The target is 2-amino-4-hydroxy-6-hydroxymethyldihydropteridine pyrophosphokinase, a bacterial enzyme of folate synthesis. Its site combines loops and helices rich in leucine, proline and arginine, which a 67-residue minibinder meets with helices 1 and 4.

Target: MALIALGSNLGDREAHLSGAVRALEQLPDSRCLGVSSWLQTAAVDAPPGSPPFLNGALLLDTTLPPHELLIALQRIETLAGRQRRTPNGPRTLDLDLILHGNSVLRGPELSLPHPRAHLRDFVLLPAAEVAPQLTHPLLQRSLAELRDELMLRAGEASSEPADAPTRDGPDDAASDASRNPAGEAPA

Starting binder: MSAVEYLRELMISMISIGPEETKREALEIMREAGGDADEVERRLNNAESFDDLSELLMEFVMELLAQ

All structures and binding effects here come from computation, not experiment. Each variant is made from the template, the best design so far. Residues numbered above 100 are the target's; the others are the binder's.

## Variant 1

Isoleucine 17 to serine accompanies methionine 62 to glutamine. Ile17 grazes Pro165, while Met62 rests against Val104 and Arg106. As modelled, this variant may well bind less tightly than the template, and is dropped. Ser17 has no lasting contact, Gln62 meets Val104 and Leu138, and the binder shifts. Lost hydrophobicity at either position could be responsible.

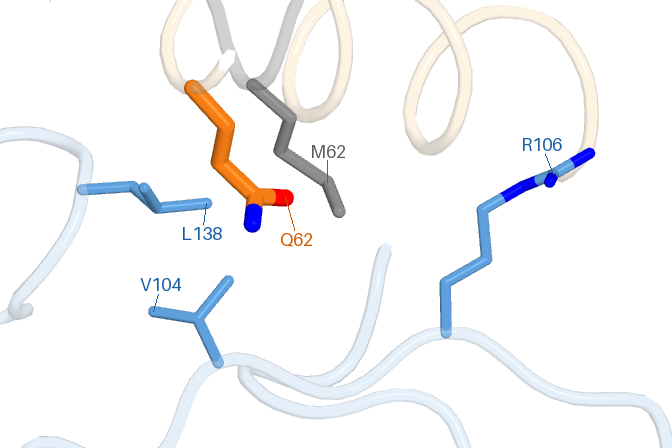
Methionine 62 to glutamine (old side chain gray, new orange), with target Val104, Arg106 and Leu138 in blue. Each close-up shows one of several predicted models, with close polar atoms joined by dashes; some don't hold up in repeat predictions, and the text doesn't count them.

## Variant 2

Serine 16 to methionine replaces a residue lying against Arg153. The prediction flags it as probably looser, so the template stands. Met16 reaches Glu156 instead, and Ser54 loses its hydrogen bond to His118. The longer side chain may disturb how the binder sits.

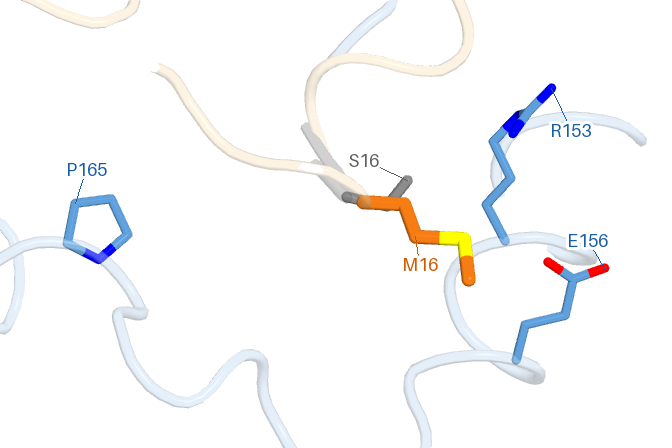
Serine 16 to methionine, with target Arg153, Glu156 and Pro165.

## Variant 3

Glutamate 59 to aspartate shortens a helix 4 residue with no steady target partner. Should it be made, recognition is predicted to improve, and this becomes the template. Asp59 forms a salt bridge with Arg106, suggesting that the shorter chain positions the same negative charge better.

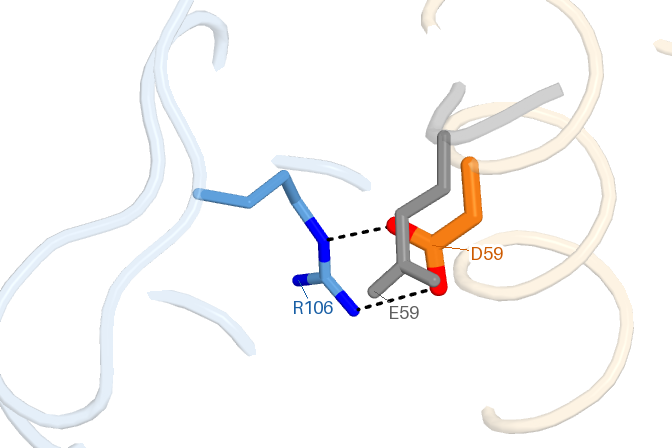
Glutamate 59 to aspartate, with target Arg106.

## Variant 4

The mutations are arginine 8 to glutamine, isoleucine 15 to leucine and valine 61 to isoleucine. Arg8 hydrogen-bonds to the Leu138 backbone and touches Leu139 and Gln140; Ile15 meets Arg153 and Pro165; Val61 meets Leu138. Taken together, they may well tighten predicted binding, and all are kept. Gln8 loses only Gln140, Ile61 retains Leu138, and Leu15 settles against Leu119. That hydrophobic pairing could help, though no mutation is isolated.

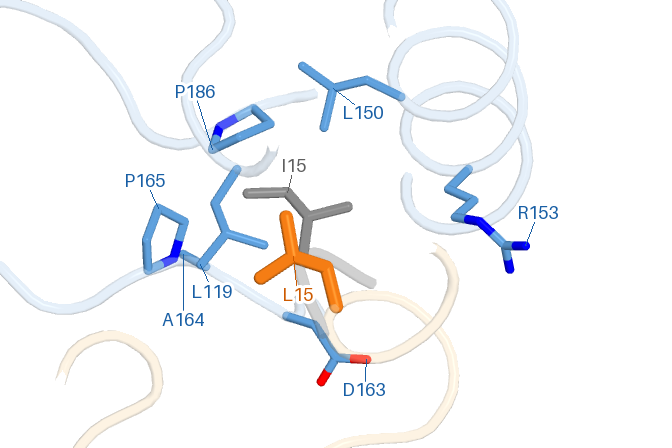
Isoleucine 15 to leucine, with target Leu119, Arg153 and Pro165.

## Variant 5

Leucine 15 to threonine alters that partner of Leu119. Modelling marks it as probably looser, and Leu15 stays. Thr15 only brushes Leu119, presumably being too short and polar to cover it.

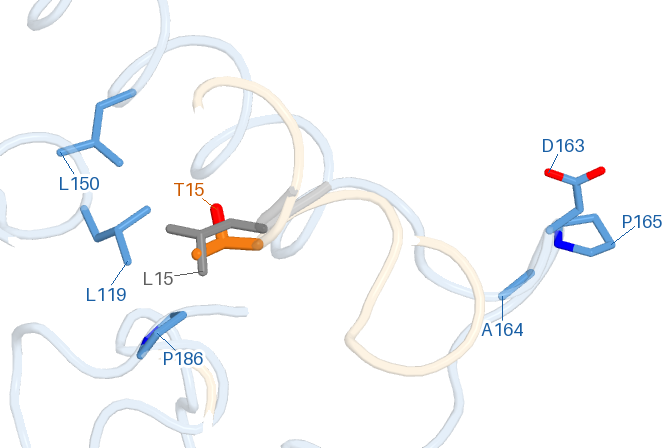
Leucine 15 to threonine, with target Leu119, Leu150 and Pro165.

## Variant 6

Proline 19 to leucine and leucine 65 to glutamine change residues without stable target contacts. With both made, recognition is expected to improve, and they join the template. Neither new residue engages the target steadily, so contacts do not explain the gain.

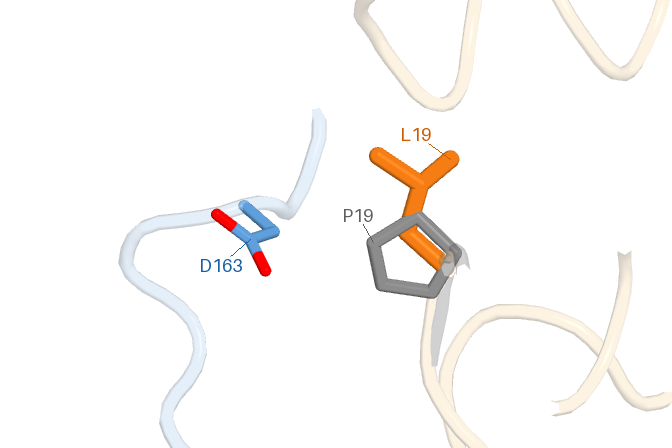
Proline 19 to leucine, with target Asp163.

## Variant 7

Methionine 62 to isoleucine changes the side chain covering Val104, Leu105 and Arg106. Taken alone, it is predicted to bind about as tightly as the template, which is retained. Ile62 keeps Val104 and Arg106, so another sizeable hydrophobic residue apparently suffices.

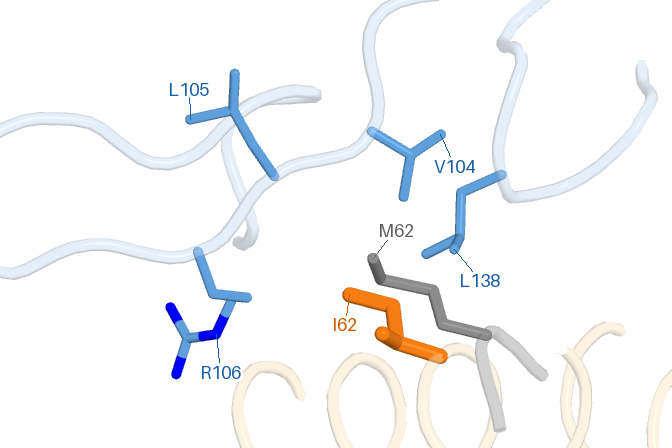
Methionine 62 to isoleucine, with target Val104, Leu105 and Arg106.

## Variant 8

This variant combines leucine 15 to tyrosine, phenylalanine 50 to leucine and serine 54 to threonine. Leu15 touches Leu119 and Pro165, Phe50 lies along Asp163 to Pro165, and Ser54 hydrogen-bonds to His118 and the Pro115 backbone. The set is flagged as probably looser in prediction, and is discarded. Tyr15 keeps Leu119, Leu50 disengages, and Thr54 trades its hydrogen bonds for contact with Arg116. Asp51 also loses its salt bridge to Arg120. These polar losses may matter, but the mutations cannot be separated.

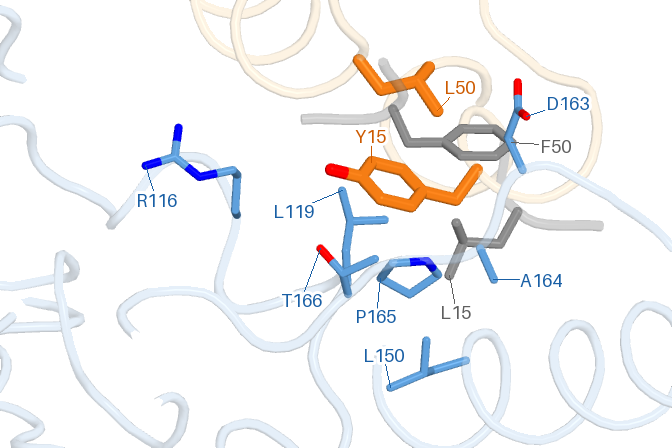
Leucine 15 to tyrosine and phenylalanine 50 to leucine, with target Arg116, Leu119 and Pro165.

## Variant 9

Methionine 14 to leucine comes with glycine 18 to glutamine. Met14 leans on Leu119; Gly18, in a loop, has no regular partner. Should both be made, predicted recognition deteriorates sharply, so neither is kept. Contacts are unchanged and offer no explanation. The loop might need glycine's backbone freedom, or Leu119 might prefer flexible methionine.

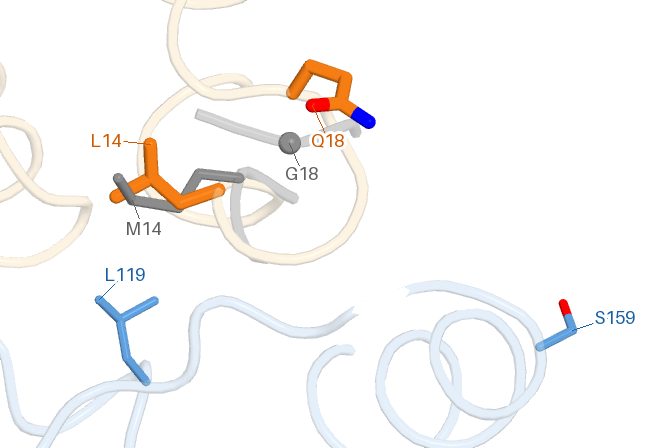
Methionine 14 to leucine and glycine 18 to glutamine, with target Leu119 and Ser159.

## Variant 10

Methionines 11 and 62 both change to alanine. Met11 contacts Leu138 and Leu139 and makes a backbone hydrogen bond to His118; Met62 spans Val104 to Arg106. As computed, the pair may well weaken binding, and the template stands. Both alanines merely skim the target, and Glu55 loses its salt bridge to Arg106. Reduced hydrophobic packing at either position is a plausible cause.

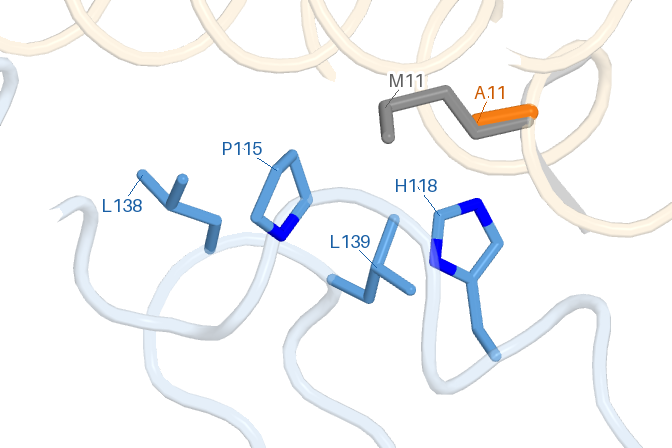
Methionine 11 to alanine, with target His118, Leu138 and Leu139.

## Variant 11

Leucine 15 to threonine joins aspartates 51 and 59 to glutamate. Leu15 touches Leu119 and Pro165; Asp51 touches Arg116 and Pro165 and pairs with Arg120; Asp59 pairs with Arg106. The prediction is probably much looser binding, and nothing carries forward. Glu59 keeps its salt bridge, Glu51 retains only Arg116 contact, and Thr15 hardly reaches the target. The drop exceeds that from Thr15 alone, perhaps through the lost Arg120 bridge.

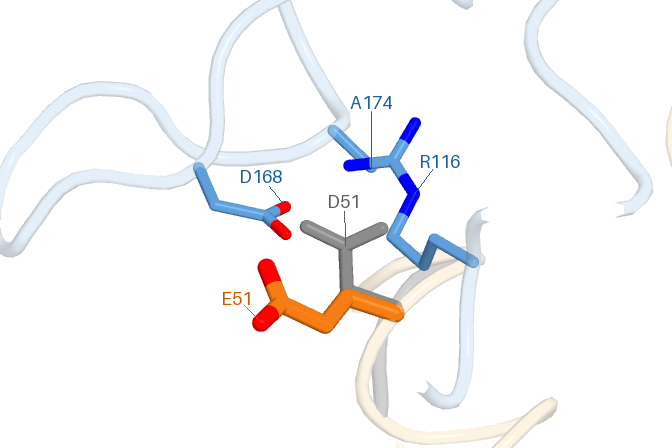
Aspartate 51 to glutamate, the old binder overlaid on the new pose, with target Arg116, Asp168 and Ala174.

## Variant 12

Phenylalanine 50 to isoleucine accompanies glutamate 55 to glutamine. Phe50 covers Asp163 to Pro165; Glu55 touches Pro115 and forms salt bridges with Arg106 and Arg116. If both are made, recognition is expected to deteriorate, so the template remains. Ile50 keeps only Asp163, while Gln55 touches Arg106 and Pro115 without salt bridges. Removing a negative charge between arginines may be the cost, though it is not tested alone.

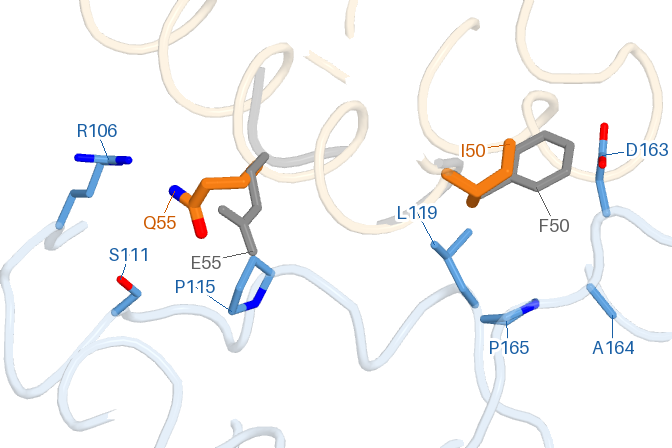
Glutamate 55 to glutamine and phenylalanine 50 to isoleucine, with target Arg106, Pro115 and Asp163.

## Variant 13

The mutations are leucine 19 to phenylalanine, phenylalanine 50 to lysine and aspartate 51 to alanine. Leu19 has no steady contact, Phe50 covers Asp163 to Pro165, and Asp51 engages Arg116, Arg120 and Pro165. Together they may well weaken modelled binding greatly, and are dropped. Phe19 stays unengaged, Lys50 grazes Leu119 and Asp168, and Ala51 touches Arg116 and Asp168 without a salt bridge. Losing an acid while adding positive charge near arginines is plausibly unfavorable.

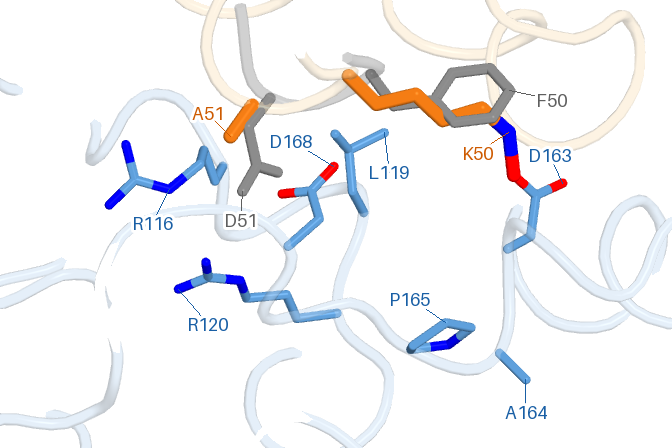
Aspartate 51 to alanine and phenylalanine 50 to lysine, with target Arg116, Arg120 and Asp168.

## Variant 14

Serine 54 to glutamate replaces the hydrogen-bond partner of His118 and the Pro115 backbone. Computation flags it as probably far looser, and Ser54 stays. Glu54 presses against Pro115, His118 and Leu119, keeping only the His118 bond. A carboxylate cannot donate a hydrogen bond to a backbone carbonyl, and its bulk and charge likely fit poorly here.

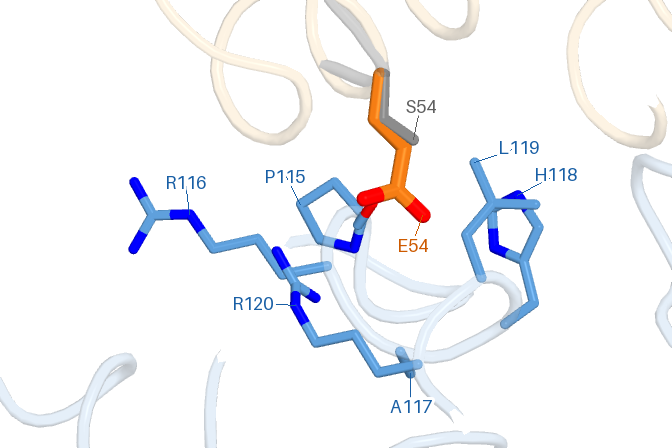
Serine 54 to glutamate, the old binder overlaid on the new pose, with target Pro115, His118 and Leu119.

## Variant 15

Phenylalanine 50 to asparagine replaces the ring along Asp163 to Pro165. Should it be made, predicted recognition continues essentially unaltered, and the template is retained. Asn50 only brushes Leu119, so the ring's packing seems dispensable and is unlikely by itself to explain variants 8, 12 and 13.

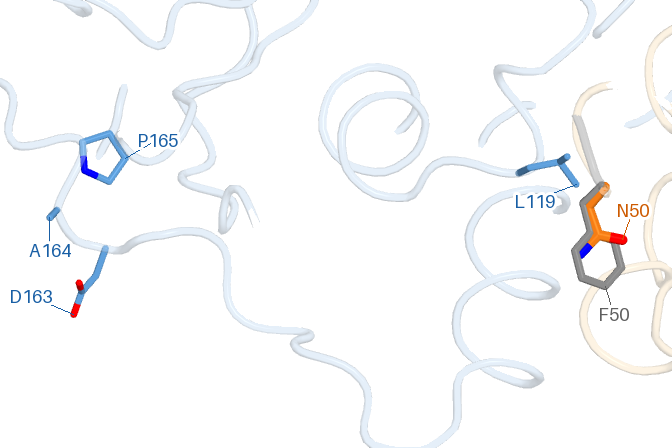
Phenylalanine 50 to asparagine, with target Leu119, Asp163 and Pro165.

## What the predictions favor

The best design is variant 6, carrying Gln8, Leu15, Leu19, Asp59, Ile61 and Gln65, and it is predicted to bind far better than the start.

Final binder: MSAVEYLQELMISMLSIGLEETKREALEIMREAGGDADEVERRLNNAESFDDLSELLMDFIMELQAQ

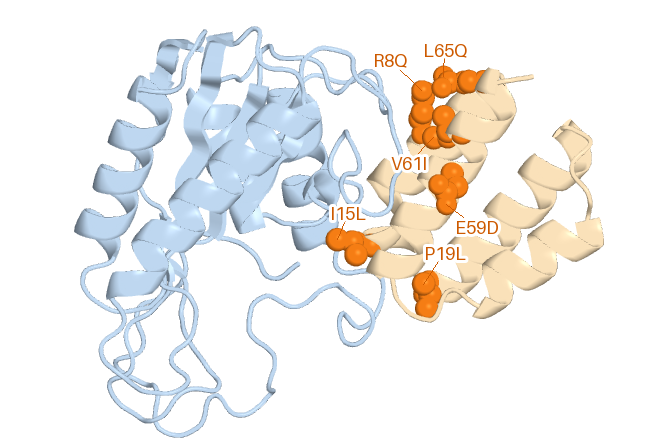
The final complex, with the target pale blue, the binder pale orange and mutated side chains as orange spheres.

On helix 1, the predictions favor hydrophobic residues against the target's leucines: Met11 and Ile12 by Leu139, and Met14 and Leu15 by Leu119. On helix 4, they favor acids at 51, 55 and 59 facing Arg120, Arg116 and Arg106, a small hydrogen-bond donor at 54, and methionine or isoleucine at 62. Met58 and Ile61 cover Leu138, while position 50 tolerates asparagine.

Single mutations argue against threonine at 15, methionine at 16 and especially glutamate at 54. Combined mutations suggest, less certainly, avoiding the loss of Met11, Met14, Gly18, Asp51 or Glu55.